# Minibinder design against a Flavobacterium DUF2442 domain-containing protein

Target sequence: MLKVTRIVEINQYTLTCEFDSGAVKKLDILPLIENQKHLNGVASLKNKTLFDQVAVGPMGEVFWPNIVNSKSGDVWNYDISPEYVFFHGSDID

Starting binder, 93 residues: QKEEEEKEIKEFMKFVKRKIRQFEFEAEESEDDDEKVDIYALFLNHVEQWLDVLEKIKEINSGSSSKILQYFIEKLEKFKSKIEKFLEEQEKQ

Structure prediction before any mutation:
Amino acid sequence: MLKVTRIVEINQYTLTCEFDSGAVKKLDILPLIENQKHLNGVASLKNKTLFDQVAVGPMGEVFWPNIVNSKSGDVWNYDISPEYVFFHGSDID
Amino acid sequence: QKEEEEKEIKEFMKFVKRKIRQFEFEAEESEDDDEKVDIYALFLNHVEQWLDVLEKIKEINSGSSSKILQYFIEKLEKFKSKIEKFLEEQEKQ
Repeated sequence: MLKVTRIVEINQYTLTCEFDSGAVKKLDILPLIENQKHLNGVASLKNKTLFDQVAVGPMGEVFWPNIVNSKSGDVWNYDISPEYVFFHGSDID
Repeated sequence: QKEEEEKEIKEFMKFVKRKIRQFEFEAEESEDDDEKVDIYALFLNHVEQWLDVLEKIKEINSGSSSKILQYFIEKLEKFKSKIEKFLEEQEKQ
């Protein structure tokens, strides 16, 4: 089961993530936040203050707290699965 | 090498099946239309990421595992279409 254990570096909108296997992947997040169709508020992650709040969740996901504005009035996290980071990310070396 | 990749793919598919079950339960329990729309929209974001992952895995792999993977991708695409139809219908109201 793939899990991100640590976010090693944030460079603009690119995350460098370490996995429990020891793998390290680099992923540009900007296309994900620009192409979002169904979740309100994700574009706010272009604000670097909000983007830099990225963290690792208990299931090894990468998430941003309090980003998605719900129709019910709640504010939810935006997250990216660890498998997405692993398979779409680039190897460091 | 192939055995380890095949195991990882099977574990990912099992994870996705579990998440679909959890979504169906949560969506069924919701009595508020706005909450239901939020649940569907959040889950659609996951499904889109998972399909992108599975398509990437398919590109990397070949052989018998690709048949199982292709069948799963097809089922997940049908599930995605059902979610999209629901959200589209809610926009008309």

The site on this DUF2442 domain-containing protein comprised a helix bearing Glu83, Tyr84, Phe87 and His88, strands and loops from Ser70 to Ser81, a loop from Gln36 to Leu39, and the N-terminus. The starting binder met it mainly through helix 2. Binder Asp38 hydrogen-bonded to target Ser70 and Ser72, binder Asn45 to target Gln36, and binder Gln49 to the target backbone at Asp79 and Ser81. Further along, binder Val53, Lys56 and Ile57 lay against target Phe87. From helix 1, Phe12 and Phe15 reached target Glu83 and Met1, respectively.

Every verdict on binding came from scoring a predicted interface, so neither structures nor outcomes were measured. All mutations were in the binder, each made on the best design so far, called the baseline.

Design 1. Ser30Leu, Leu42Lys, Ser64Val and Glu88Asp together raised predicted affinity. Only position 42, on helix 2, had steady contact with the target: leucine had touched target Leu39 and Trp76, while lysine kept Trp76, plausibly through its aliphatic stem. Binder Glu5 and Ile9 also came to rest on target Phe87. No single mutation could be credited, and all four were carried into the new baseline.

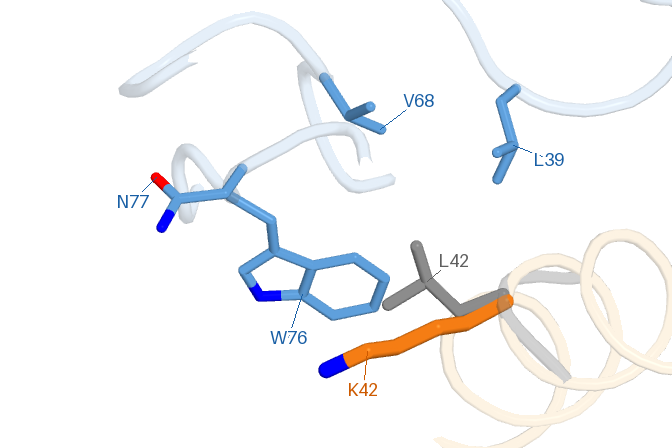
Leu42Lys is shown with the old side chain in gray, the new one in orange, and target Leu39, Val68, Trp76 and Asn77 in blue. Throughout, dashed lines are the polar contacts of just the one model drawn; the text goes by what most predictions agree on, which may be fewer bonds.

Design 2. Asp34Asn left computed binding about level. The amide sat against target Lys71 and Ser72 as the acid had, suggesting that this end of helix 2 did not need the negative charge, even beside a lysine. The baseline kept Asp34.

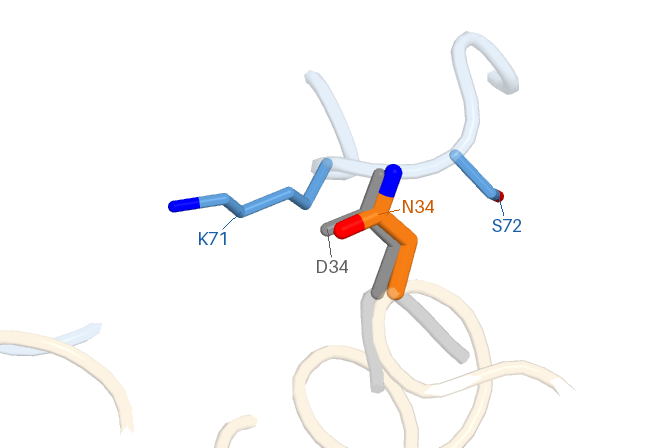
Asp34Asn is shown beside target Lys71 and Ser72.

Design 3. With Glu8Arg, Phe12Leu, Asp38Thr and Leu44Ile, predicted affinity fell sharply. Thr38 still touched target Ser70 and Trp76 but lacked the aspartate's hydrogen bonds to the Ser70–Ser72 stretch, whose hydroxyls and backbone amides suit a carboxylate. Arg8 lost the glutamate's bonds to the backbone of target Met1 and Leu2, whereas Leu12 and Ile44 kept their partners. The broken network at position 38 was a plausible cause, though not an isolated one. The set was dropped.

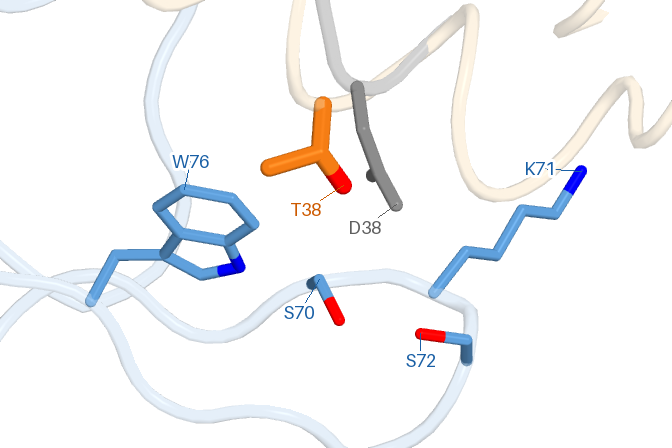
Asp38Thr is shown with target Ser70, Lys71, Ser72 and Trp76.

Design 4. The combination of Glu8Lys, Glu11Lys, Lys42Gln and Trp50Ser scored below the baseline and was set aside. Both helix 1 glutamates had hydrogen-bonded to the target's N-terminal backbone, which the lysines only grazed. Gln42 stayed on target Trp76, and Ser50 gave up a marginal contact with target Ser81. Reversing both charges may have hurt, as may removing a large ring from helix 2.

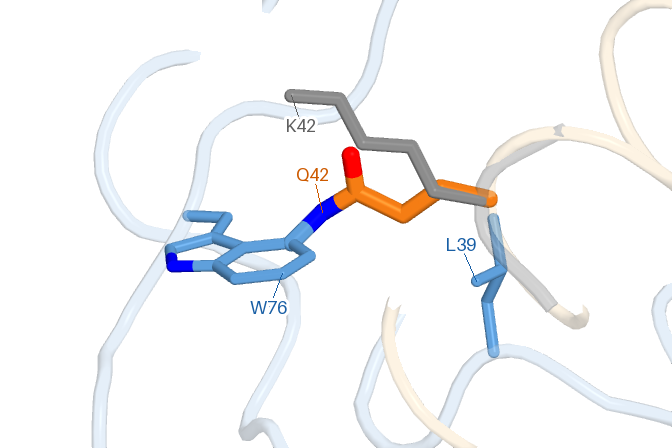
Lys42Gln appears next to target Leu39 and Trp76.

Design 5. Glu5Asp, Glu8Asp, Glu11Trp and Val53Leu were predicted to weaken binding. Positions 8 and 11 no longer hydrogen-bonded to the target's N-terminal residues. Leu53 added target His88 to the valine's contacts with Glu83, Tyr84 and Phe87, while binder Gln49 traded its backbone bonds for one to target Tyr78. The larger leucine may have shifted helix 2, but its effect could not be separated from the rest. None was kept.

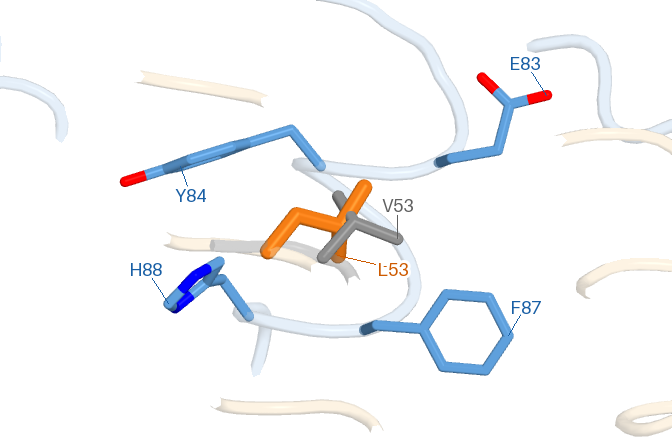
Val53Leu is shown among target Glu83, Tyr84, Phe87 and His88.

Design 6. Glu35His made no real difference to predicted affinity and was not adopted. Histidine rested on target Ser72, which glutamate had only brushed, so closer contact at this edge of helix 2 appeared to be worth little.

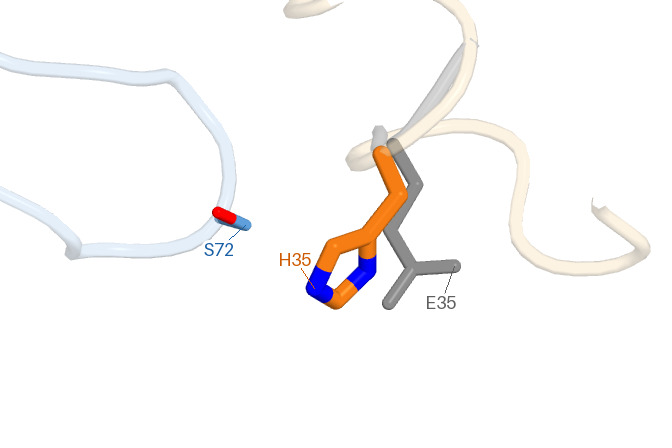
Glu35His is shown beside target Ser72.

Design 7. Computed binding went down steeply with Phe12Tyr, Leu51Ile, Glu55Lys and Gln90Val. Only position 12 was at the interface, where tyrosine kept target Glu83 and added Met1. Nearby, binder Glu5 left target Phe87, and binder Glu8 lost part of its hold on the target's N-terminus. This pointed toward the tyrosine, although the other mutations could have acted through the binder's fold. The baseline stood.

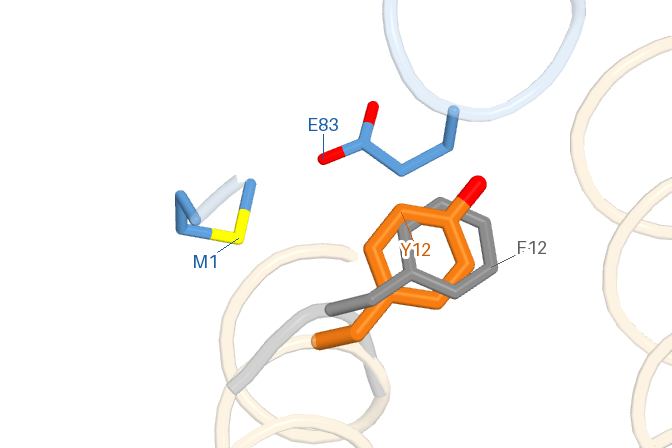
Phe12Tyr is shown with target Met1 and Glu83.

Design 8. Phe12Tyr alone scored far below the baseline and was discarded. The ring still lay on target Glu83, but binder Glu5 and Ile9 both came off target Phe87. An added hydroxyl was thus enough for a loss like that of design 7, perhaps because it fitted poorly there and displaced helix 1.

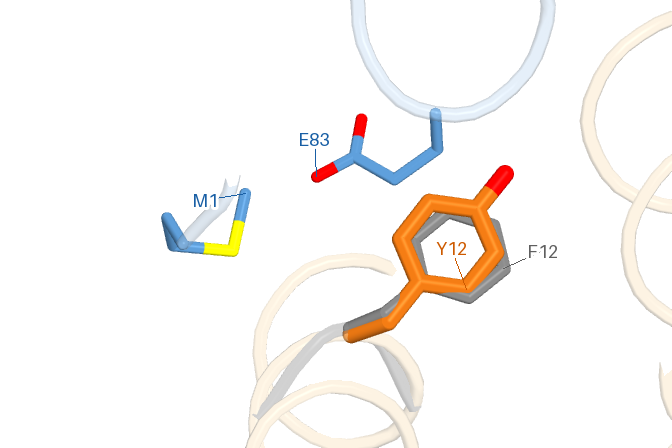
The single mutation Phe12Tyr appears beside target Met1 and Glu83.

Design 9. With Glu8Lys alone, predicted affinity held roughly steady. Lysine touched target Leu2 without the glutamate's backbone hydrogen bonds, and binder Glu5 lost target Phe87. Those contacts therefore looked dispensable, and this mutation by itself did not account for design 4. Glu8 stayed in the baseline.

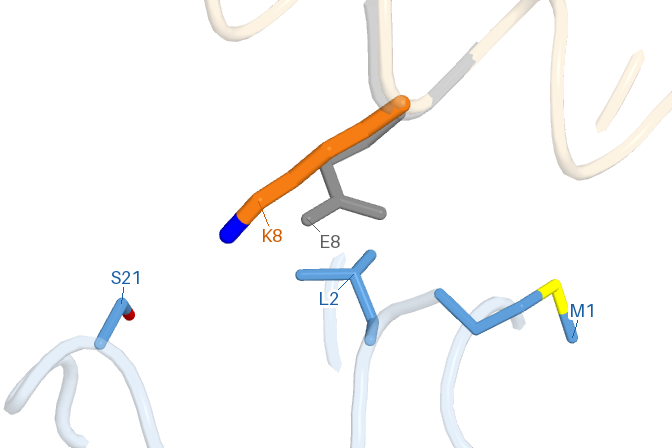
Glu8Lys is shown with target Met1, Leu2 and Ser21.

Design 10. Asn45Phe, Gln49Arg, Asp52Trp and Val53Lys decreased predicted affinity greatly. The binder could not be placed reliably on the target, leaving no new contacts to interpret. The mutations had replaced hydrogen-bonding residues in the middle of helix 2 with bulkier ones and put a charge where valine had met target Tyr84 and Phe87. Either change might have disrupted the fit, and nothing was carried forward.

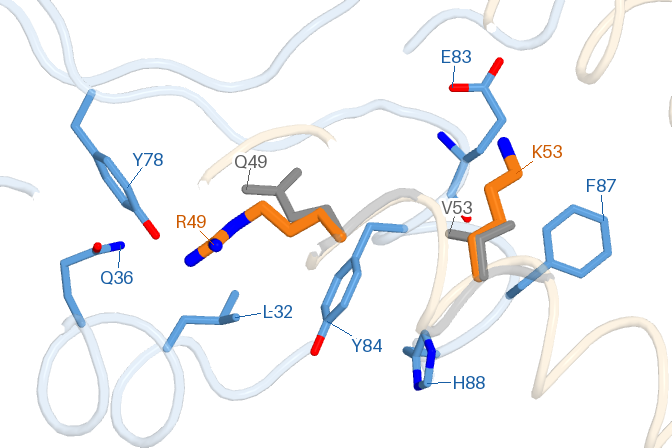
Gln49Arg and Val53Lys are overlaid on the baseline's pose, with target residues including Gln36, Tyr78, Glu83, Tyr84 and Phe87.

Design 11. Asp88Gln scored on a par with the baseline, which remained as it was. Neither residue at this helix 3 position made lasting contact with the target. Binder Glu48 gained a hydrogen bond to target His38, with no evident benefit.

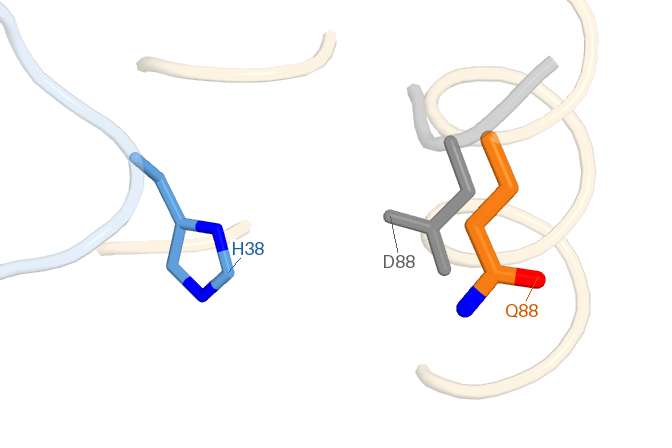
Asp88Gln is shown with target His38.

Design 12. Ile57Met was predicted to weaken binding severely and was rejected. Both side chains touched target Phe87 from helix 2. Binder Glu5 lost that ring and binder Glu8 loosened from target Met1 and Leu2, but design 9 had tolerated similar losses, so the contacts did not explain the size of the drop. Compact, branched isoleucine may have fitted the ring better than long, flexible methionine.

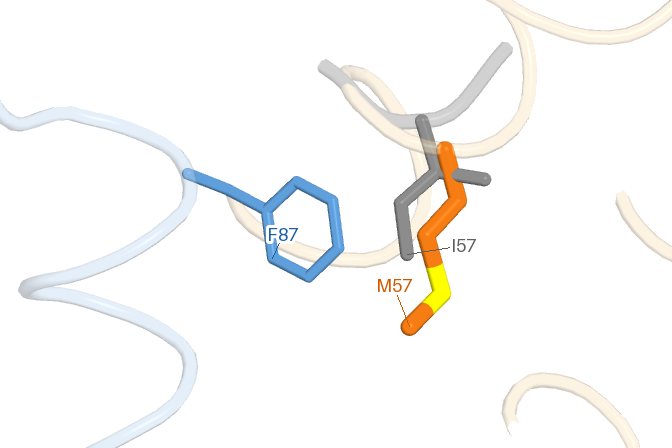
Ile57Met is shown against target Phe87.

Design 13. After Glu35Asp, computed binding was essentially unchanged. Either acid only skimmed target Ser72, consistent with the tolerance seen in design 6. Glu35 was retained.

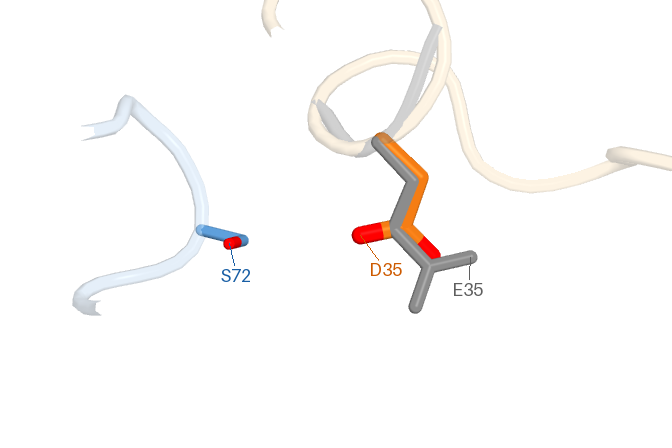
Glu35Asp appears beside target Ser72.

Design 14. Predicted affinity decreased with Ala41Tyr, Gln49Gly, Lys56Gln and Ile60Thr, all on helix 2. Gly49 lost the glutamine's bonds to the backbone of target Asp79 and Ser81, and Thr60 no longer reached target Phe87. Tyr41 stayed on target His38, and Gln56 added target His88. The lost contacts, or glycine's low helix propensity, could have been responsible. The baseline was unchanged.

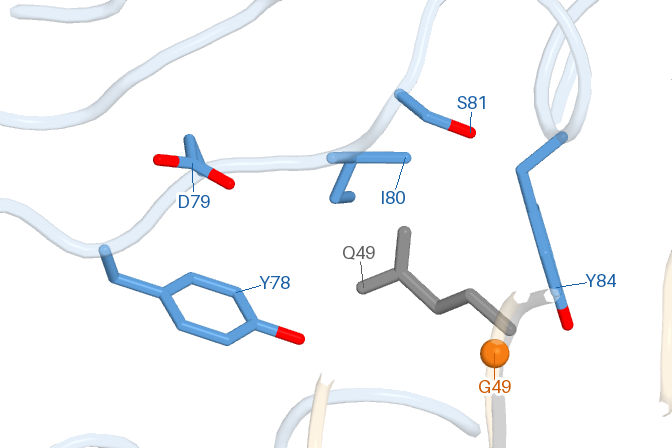
Gln49Gly is shown with target Tyr78, Asp79, Ile80, Ser81 and Tyr84.

Design 15. Leu44Ala was predicted to strengthen binding. Alanine still touched target His38, while binder Glu48, a turn along helix 2, formed a salt bridge with target Lys37 and a hydrogen bond to His38. That hydrogen bond had brought no gain in design 11, so the salt bridge or relief of crowding was the likelier reason. The gain came despite binder Lys80 approaching the like-charged target Lys37. This design became the baseline.

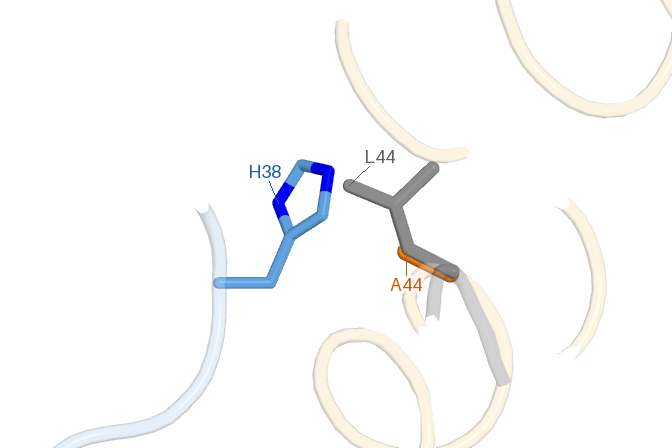
Leu44Ala is shown against target His38.

Design 16. Together, Glu8Leu, His46Asn, Asp52Asn and Lys56Gln scored below the new baseline. Leu8 touched target Leu2 and Phe86 without the former hydrogen bonds, and Asn46 lost a faint contact with target Asp79. Asn52 kept target His88 but left Tyr84, while Gln56 again added His88. Binder Gln49 also lost its bond to the backbone of target Ser81. Since position 8 had tolerated lysine, the helix 2 mutations seemed the more probable cause. None was adopted.

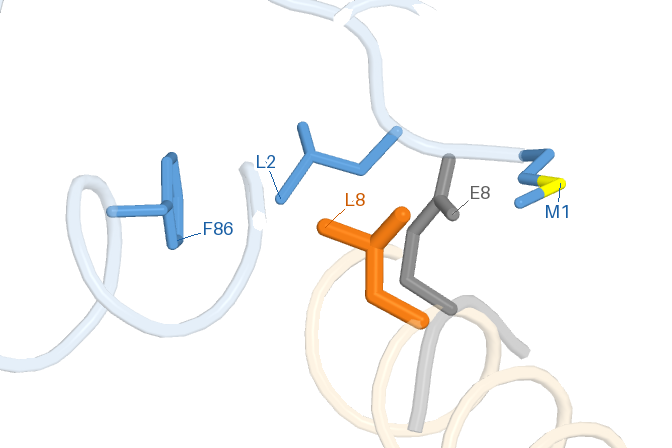
Glu8Leu is shown with target Met1, Leu2 and Phe86.

Design 17. Phe15Met left predicted affinity about where it was. Phenylalanine had rested on target Met1, whereas methionine made only glancing contact with Met1 and Glu83, suggesting that this helix 1 ring contributed little. The baseline kept Phe15.

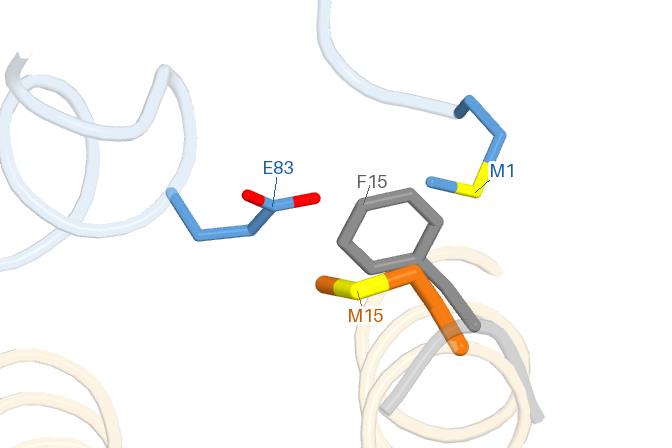
Phe15Met appears with target Met1 and Glu83.

The best overall was design 15, which carried Ser30Leu, Leu42Lys, Leu44Ala, Ser64Val and Glu88Asp and scored far above the starting binder.

Final sequence: QKEEEEKEIKEFMKFVKRKIRQFEFEAEELEDDDEKVDIYAKFANHVEQWLDVLEKIKEINSGVSSKILQYFIEKLEKFKSKIEKFLDEQEKQ

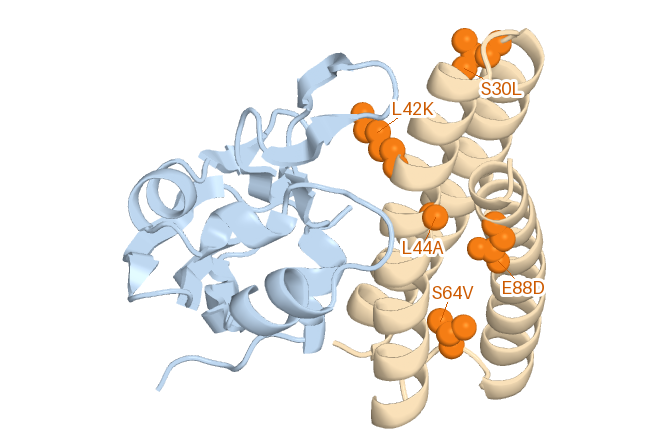
The final complex is shown with the target in pale blue, the binder in pale orange and the side chains that differ from the start as orange spheres.

The predictions favored a binder that laid helix 2 across the site, with closely fitted nonpolar side chains against the target helix. Single mutations gave the firmest evidence: phenylalanine over tyrosine at binder position 12 beside target Glu83, isoleucine over methionine at 57 on target Phe87, and alanine over leucine at 44 beside target His38, where binder Glu48 then paired with target Lys37.

Combined mutations suggested, less certainly, keeping a carboxylate at binder position 38 for target Ser70 to Ser72, amides at 45 and 49 for target Gln36 and the Asp79 and Ser81 backbone, and aspartate at 52 against target Tyr84 and His88. They also supported branched nonpolar residues at 53 and 60 around target Phe87. Binder positions 8, 15, 34, 35 and 88 tolerated the single mutations tried. The predictions disfavored combinations that crowded the middle of helix 2 with bulky or positive residues, stripped its hydrogen-bonding side chains, or replaced both glutamates facing the target's N-terminus.